Scientist: The target is the acyl carrier protein from Aequorivita: MEKEEIFKLIMSISTEVLPELEGKDIPITDSLKDWGANSIDRAEIVLMTLESLSLNIPMVEVTTTRTIEELVDILHARL

The starting nanobody, numbered sequentially along its chain, is: EVQLVESGGGLVQPGGSLRLSCTTSTSLFIFRIAGWYRQAPGKQRELVASINIIGDPDYADSMKGRFTISRDNARNTVFLEMNNLTTEDTAVYYCNAIRLKRRRQYEEYWGQGTQVTVSS

The two are predicted to dock like this:
Amino acid sequence: MEKEEIFKLIMSISTEVLPELEGKDIPITDSLKDWGANSIDRAEIVLMTLESLSLNIPMVEVTTTRTIEELVDILHARL
Amino acid sequence: EVQLVESGGGLVQPGGSLRLSCTTSTSLFIFRIAGWYRQAPGKQRELVASINIIGDPDYADSMKGRFTISRDNARNTVFLEMNNLTTEDTAVYYCNAIRLKRRRQYEEYWGQGTQVTVSS
């Protein structure tokens, strides 16, 4: 699964958690925090993404990411 | 509104092949699992094949080896390639997709179906 596809998945899940993101062009270099995702939202987005990919990654490894790109890179490396 | 639209059904001779398509109105990435079910007249709807978001397929035992499921994320389409068809494969084929919701909830979506008829 390519990094672009992982990014699209994350954005799809982010829109499920925060419907106001629908239709927005969020750069991969941005943080979801800057687009209104609080810490609870971000944790839910990560957990749903891991479940969708069937990945078992310790939360501490993924919750320290700042940008969407950092999260994509970690996920891509484990697929 | 989420919509699943099947196409590619029709009449085919025994031993023939068909490719079914299921195109979603939304990004295919909202679905954790998508797949195909079929229902022959007088029978219960049964799973044919499913595919998860990373492309791993799962087949009903009776379909294994003859059918291939795949997904094209760029085209928002799930395919079912059916080979060596017999009259027993005559059915309405339905696209199905499962959307992951918050708090481990799921929503299930169905297409309207496409008829496959295998007849001499």
């Amino acid at each position: 699964m390519e990094k672009e596809e992982i990014f699209k998945l994350i954005m799809s899940i982010s829109t499920e958690v925060l419907p106001e993101l629908e239709g927005k062009d969020i750069p991969i270099t941005d943080s979801l925090k800057d687009w209104g995702a609080n810490s609870i939202d971000r944790a839910e987005i990560v957990l749903m993404t891991l479940e969708s990919l069937s990945l078992n990654i310790p939360m501490v490894e993924v919750t320290t990411t700042r940008t969407i790109e950092e999260l994509v890179d970690i996920l891509h490396a484990r697929l | 509104e989420v919509q699943l639209v099947e196409s590619g059904g029709g009449l085919v001779q025994p031993g023939g092949s068909l490719r079914l398509s299921c195109t979603t109105s939304t990004s295919l990435f909202i679905f954790r699992i998508a797949g195909w079910y079929r229902q022959a007249p007088g029978k219960q709807r049964e799973l044919v094949a499913s595919i998860n978001i990373i492309g791993d397929p799962d087949y009903a035992d009776s379909m294994k080896g003859r059918f291939t499921i795949s997904r094209d994320n760029a085209r928002n389409t799930v395919f079912l390639e059916m080979n060596n068809l017999t009259t027993e494969d005559t059915a309405v084929y339905y696209c199905n997709a499962i959307r992951l919701k918050r708090r481990r909830q799921y929503e299930e979506y169905w297409g309207q179906g496409t008829q496959v008829t295998v007849s001499s």

Every structure and binding outcome here is a computed prediction, not a measurement.

The first trial is R99P+L100V+R102M+Y106N, all in the binder's CDR3. How does it fare?

Colleague: Predicted binding is reduced, so the starting design stays. The original R99 and R102 form salt bridges with the target's E16 and E44, L100 rests against its M48 and E51, and Y106 hydrogen-bonds to E51. The variant has no reliable pose. Removing positive charge from an acidic surface may hurt, but no single replacement can be blamed.

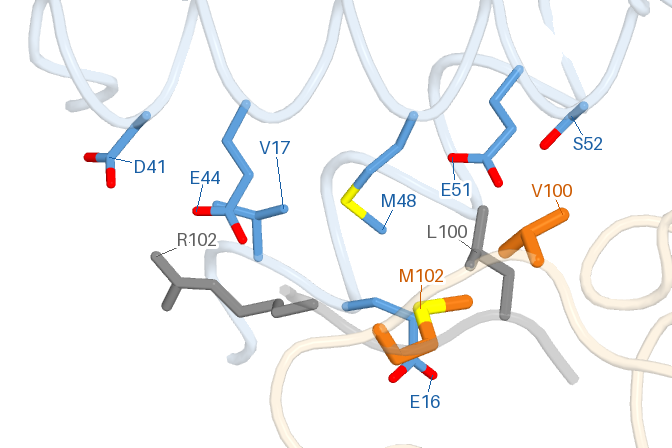
R102M and L100V are shown near the target's E16, E44, M48 and E51, with old side chains gray, new ones orange and target residues blue. Each close-up shows one of several predicted models, with close polar atoms joined by dashes; some don't hold up in repeat predictions, and the text doesn't count them.

Scientist: What about R32K, in CDR1?

Colleague: Computed binding goes up, making this the best design so far. Arginine hydrogen-bonds to the backbone of the target's E51 and touches S52, whereas lysine lies against E51 and forms a salt bridge with it. Both are positive, so the gain probably comes from how the charge is placed.

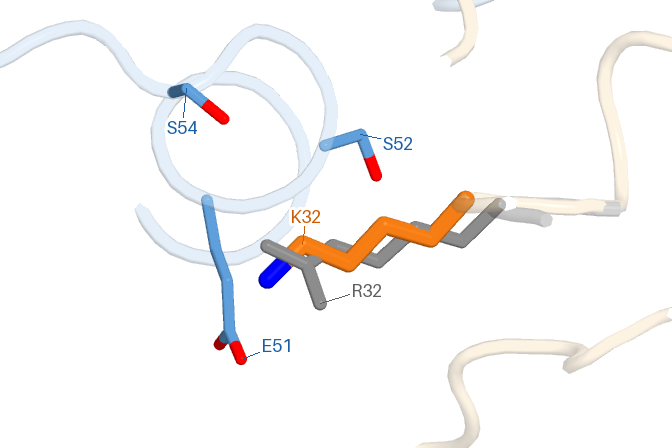
R32K is shown with the target's E51, S52 and S54.

Scientist: And I54V, in CDR2?

Colleague: Predicted binding is essentially unchanged, and I54 stays. Either side chain only grazes the target's M1, L53 and L79, so removing a carbon probably costs little.

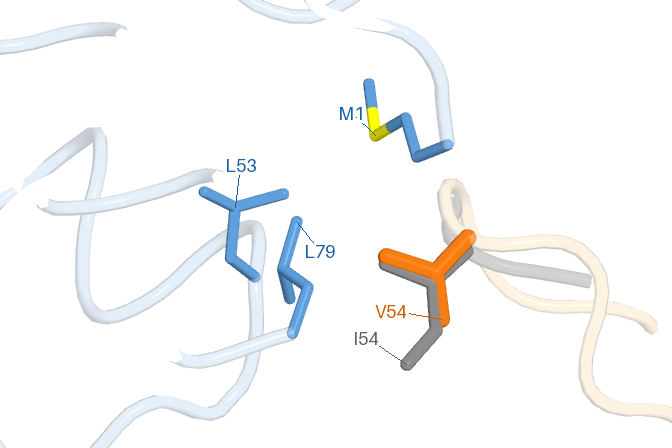
I54V is shown with the target's M1, L53 and L79.

Scientist: What does R102W do in CDR3?

Colleague: It is predicted to be harmful and is dropped. The arginine lies along the target's E16, V17 and E44, hydrogen-bonding to the V17 backbone and forming a salt bridge with E44. With tryptophan, the binder cannot be placed reliably. A rigid, neutral ring seems a poor substitute for a long, charged side chain here.

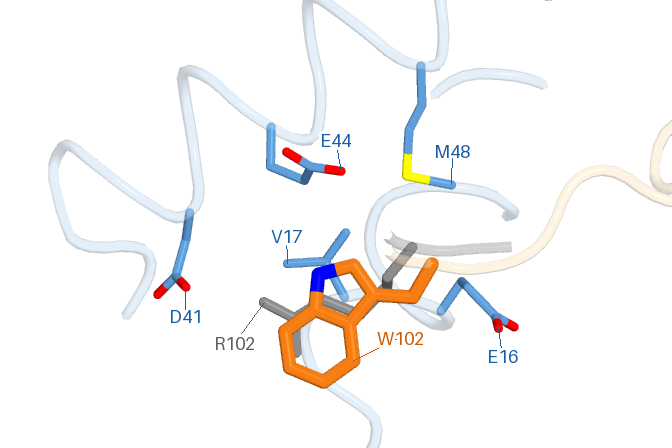
R102W is shown with the target's E16, V17, D41, E44 and M48.

Scientist: Next is I98T, near the start of CDR3.

Colleague: Predicted binding is stronger, and T98 joins the best design so far. Neither residue makes lasting contact with the target, so the contacts don't explain it. The smaller, polar threonine might affect how the loop sits.

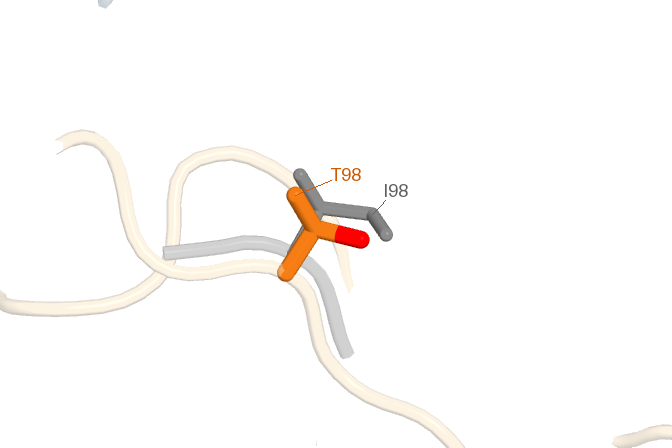
I98T is shown with no target residue close enough to be drawn.

Scientist: How about R104G, further along that loop?

Colleague: Computed binding goes down, so R104 stays. Its salt bridge with the target's E51 gives way to a hydrogen bond from the glycine backbone. The binder's K32 also trades its E51 salt bridge for a backbone hydrogen bond, and R102 loses the target's V17. R103 gains contact with the target's L47, but that apparently cannot offset the lost charge pairing.

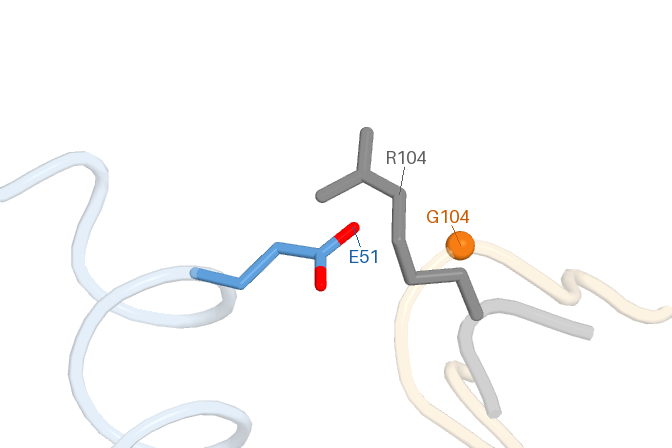
R104G is shown with the target's E51.

Scientist: And with its neighbour in the loop changed too, as K101L+R104G?

Colleague: Predicted binding is much weaker, and neither is kept. The glycine brings the same shifts as before. In addition, K101's salt bridge with the target's E16 disappears, and the leucine only brushes M48. The larger drop suggests that losing this charge is costly when R104 is also gone.

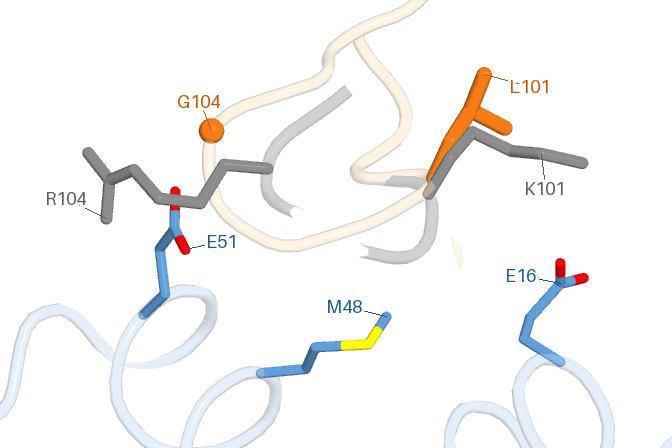
K101L and R104G are shown with the target's E16, M48 and E51.

Scientist: What happens with F29W+K32R+I53P+Y106L, spread across all the CDRs?

Colleague: That set is predicted to be very harmful and is discarded. Beforehand, F29 sits against the target's M1, E5, K8 and L9, I53 touches L9, and K32 and Y106 bond to E51. Afterwards there is no dependable pose. K32R undoes an earlier gain, and a larger ring or a proline could disturb the fit, but their shares are unknown.

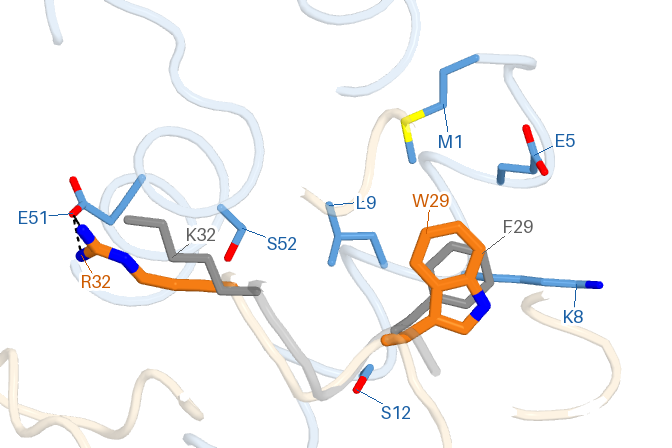
F29W and K32R are shown near the target's M1, E5, K8, L9 and E51.

Scientist: Back in CDR3, what of L100Y+R102W+R103L+Y106W?

Colleague: Computed binding falls sharply, and the best design so far stands. These replacements alter residues that meet the target's E44, M48 and E51, including R103, whose backbone hydrogen-bonds to E44. The variant's placement is uncertain, so its contacts are unknown. R102W is unfavorable alone, and added bulk and lost charge may compound that.

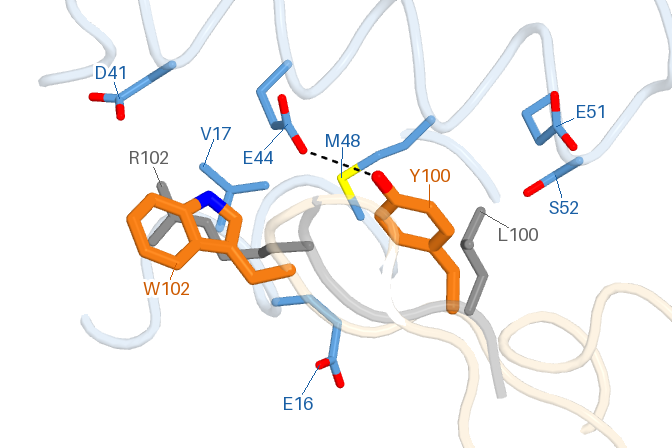
R102W and L100Y are shown near the target's V17, E44, M48 and E51.

Scientist: Then comes I30Q+K32G+L100M+R103G, in CDR1 and CDR3.

Colleague: Predicted binding is greatly reduced, so none carries forward, and no trustworthy pose emerges. I30 only skims the target's S12, but K32G removes a side chain that pairs with E51, and L100M alters the one against M48. Glycines could also loosen both loops, though the causes cannot be separated.

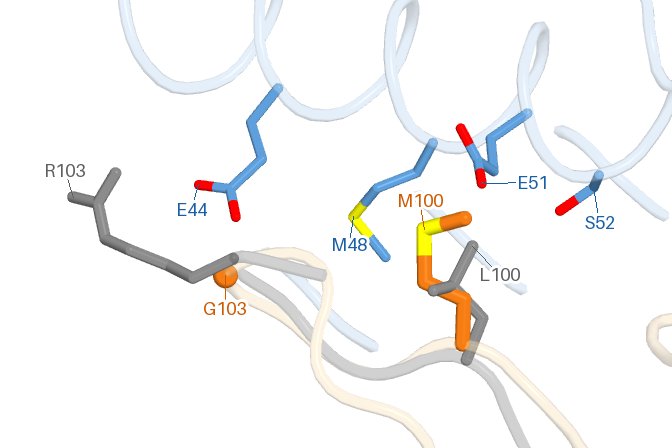
L100M and R103G are shown with the target's E44, M48, E51 and S52.

Scientist: How does I30D+I53V+R99K+K101L, touching every CDR, compare?

Colleague: Predicted binding is improved, and all four enter the best design so far. D30 turns a glancing contact with the target's S12 into a hydrogen bond. V53 keeps the contact with the target's L9 and adds its S52 and L53. K99 preserves the salt bridge with the target's E16, while L101 touches E16 without the charge pairing. R102 gains a salt bridge with the target's D41 but loses its hydrogen bond to V17.

Scientist: So K101L can be tolerated?

Colleague: In this company, with R104 present, it seems so. The trial doesn't reveal which replacement supplies the gain.

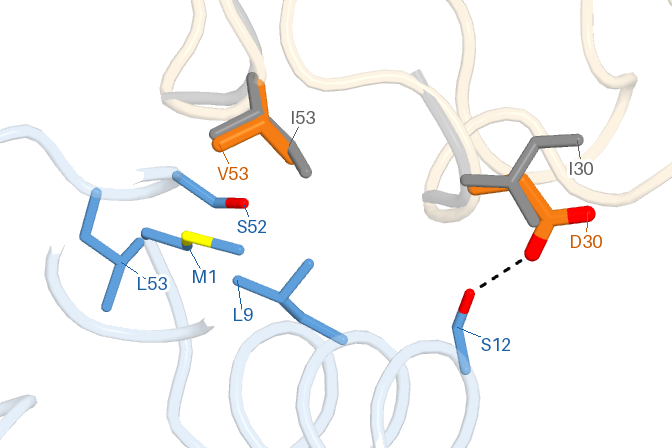
I53V and I30D are shown with the target's M1, L9, S12, S52 and L53.

Scientist: What about D56R, in CDR2?

Colleague: It is predicted to be helpful and is carried forward. Neither side chain holds a steady contact with the target, so no direct bond accounts for it. Exchanging negative charge for positive may suit this acidic protein at a distance.

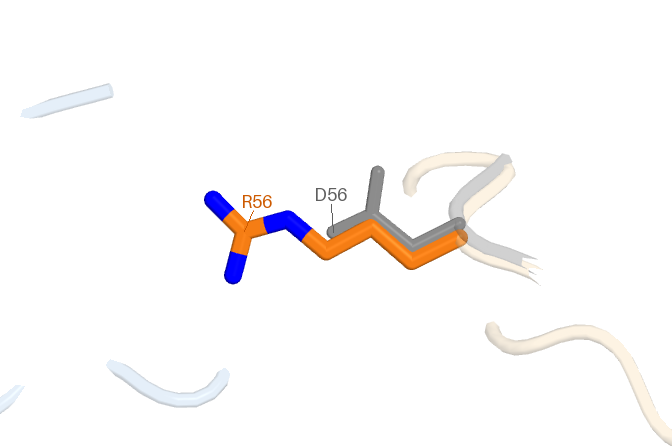
D56R is shown with no target residue near enough to be drawn.

Scientist: And I54A+Y106T, in CDR2 and CDR3?

Colleague: Computed binding goes up, and the pair joins the best design so far. I54 now rests against the target's M1 and L53, which alanine only grazes, and T106 gives up tyrosine's hydrogen bond to E51. However, the binder's N52 gains a hydrogen bond to the target's S54, and K32 shifts its close contact from E51 to S52 while keeping the salt bridge. Smaller side chains may let the neighbours settle better, though neither replacement is tested alone.

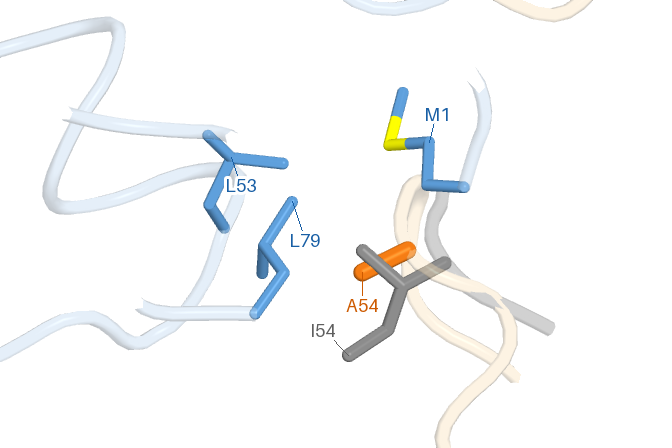
I54A is shown with the target's M1, L53 and L79.

Scientist: What does D30L do in CDR1?

Colleague: Predicted binding is weaker, so D30 stays. Leucine touches the target's S12, I13 and E16 but cannot make aspartate's hydrogen bond to S12. The binder's F29 also loses its contact with M1 and its backbone hydrogen bond to S12, and framework residue N73 loses its hydrogen bond to the target's E5. Those polar links seem worth more than the added surface contact.

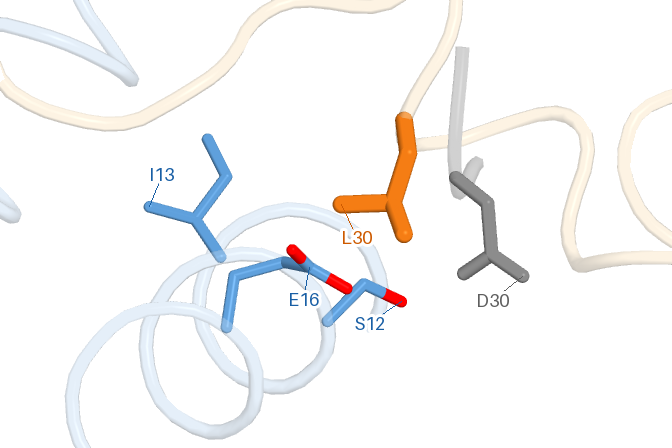
D30L is shown with the target's S12, I13 and E16.

Scientist: How about V53I, restoring the original CDR2 residue?

Colleague: Computed binding drops steeply, and valine stays. Both side chains sit against the target's L9, S52 and L53, so the contacts don't explain the difference. The extra carbon may crowd a snug site in this version of the binder.

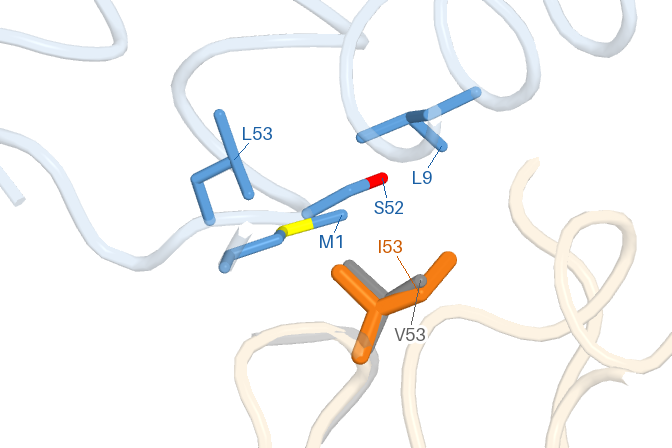
V53I is shown with the target's M1, L9, S52 and L53.

Scientist: What is the outcome for L100R+R102F, in CDR3?

Colleague: The pair is predicted to be very harmful and is not kept. R100 still touches the target's M48, gives up E51, reaches I13 and hydrogen-bonds to S52. F102 touches the target's V17 and bonds to E16 through its backbone, but the salt bridges with D41 and E44 vanish. The binder's F29, K32 and V53 also lose contacts. The missing charge at 102 is a plausible cause, though R100 may contribute.

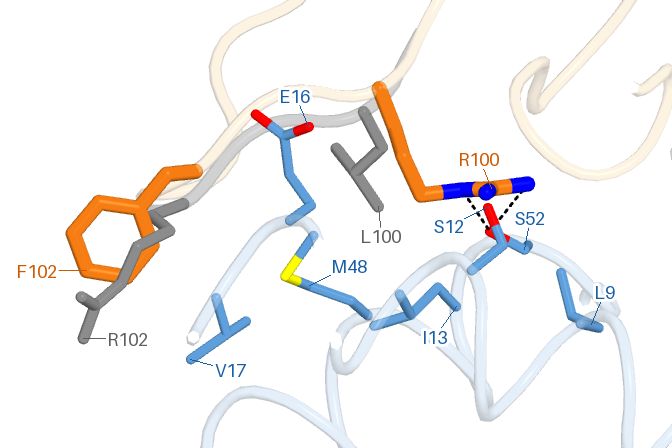
R102F and L100R are shown near the target's I13, E16, V17, M48 and S52.

Scientist: And F29S+V53I+L101D+R102K, across the CDRs?

Colleague: Predicted binding is far weaker, with no credible pose, so the set is dropped. Serine removes the ring lying against the target's M1, E5, K8 and L9, and aspartate puts negative charge where L101 touches the target's E16. V53I is already costly alone, so this says little about whether lysine could serve at 102.

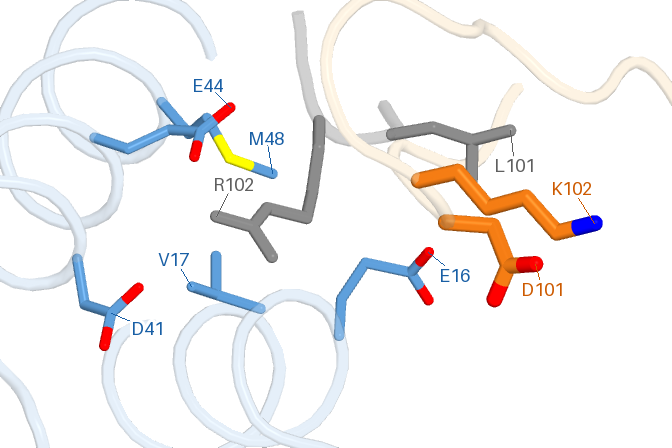
R102K and L101D are shown, with the variant laid onto the earlier design's pose, near the target's E16, V17, D41 and E44.

Scientist: What about L100Y+R103K, in CDR3?

Colleague: Computed binding goes down a long way, and both are left out. Y100 keeps leucine's contacts with the target's M48 and E51 and adds a hydrogen bond to E51. K103 keeps the backbone hydrogen bond to the target's E44. The contacts offer no explanation, and either replacement could be responsible.

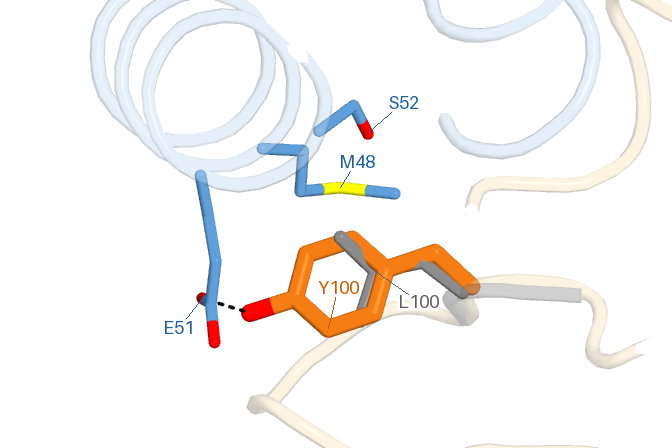
L100Y is shown with the target's M48, E51 and S52.

Scientist: How does V53L+A54V+K99R+L100M fare, in CDR2 and CDR3?

Colleague: Predicted binding is strongly reduced, so the best design so far stands. The leucine at binder position 53 loses the target's L53, which V54 now touches. R99 keeps the salt bridge with the target's E16, while M100 keeps M48 but loses E51. The binder's K32 and N52 lose the target's S52 and S54, respectively. Extra bulk in CDR2 may displace these neighbours, though nothing here isolates it.

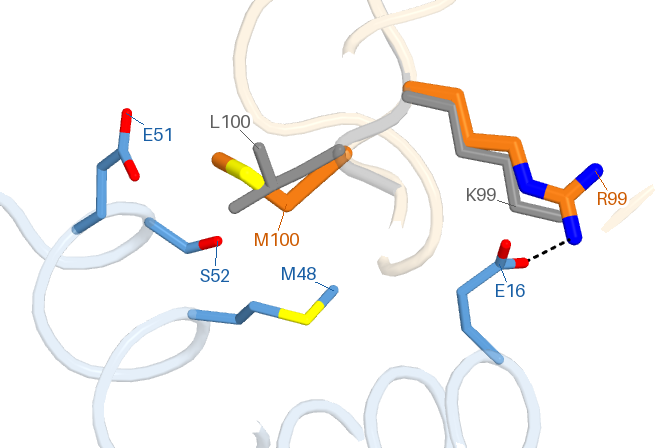
L100M and K99R are shown with the target's E16, M48, E51 and S52.

Scientist: Which design is best overall?

Colleague: It carries I30D+R32K+I53V+I54A+D56R+I98T+R99K+K101L+Y106T. Its predicted binding is much stronger than the starting design's, and its interface is modelled with confidence. The sequence is: EVQLVESGGGLVQPGGSLRLSCTTSTSLFDFKIAGWYRQAPGKQRELVASINVAGRPDYADSMKGRFTISRDNARNTVFLEMNNLTTEDTAVYYCNATKLLRRRQTEEYWGQGTQVTVSS

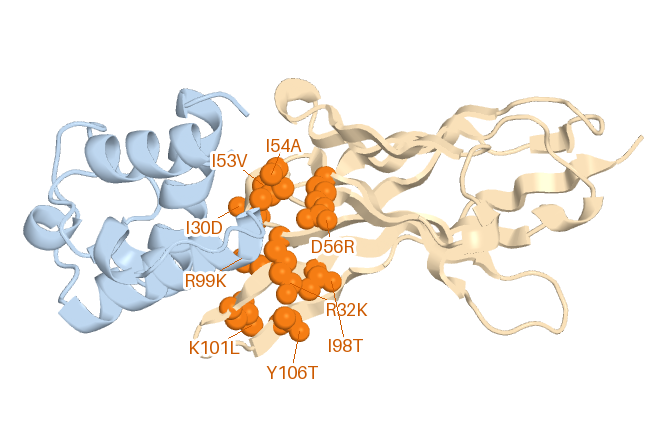
The whole final complex is shown with the target pale blue, the binder pale orange and side chains that differ from the start as orange spheres.

Scientist: So what does this target want from a binder?

Colleague: The predictions favor positive side chains facing its acidic helical surface: K32 at the target's E51, K99 at E16, and R102 at D41 and E44, with R104 retained. They favor valine at binder position 53, against the target's L9, S52 and L53, and aspartate over leucine at 30, bonding to S12. Small residues at 54 and 106 do well together, and T98 and R56 are predicted to help without steady contact.

The binder's F29 covers the target's M1, E5, K8 and L9, and L100 covers M48 and E51. Both look worth keeping, although they are only ever replaced in combinations. Hydrogen bonds from the binder's N52, N73 and R103 backbone to the target's S54, E5 and E44 add polar support.

The predictions argue against an aromatic ring at 102, glycine at 104, a side chain larger than valine at 53, and trading the hydrogen bond at 30 for more hydrophobic contact.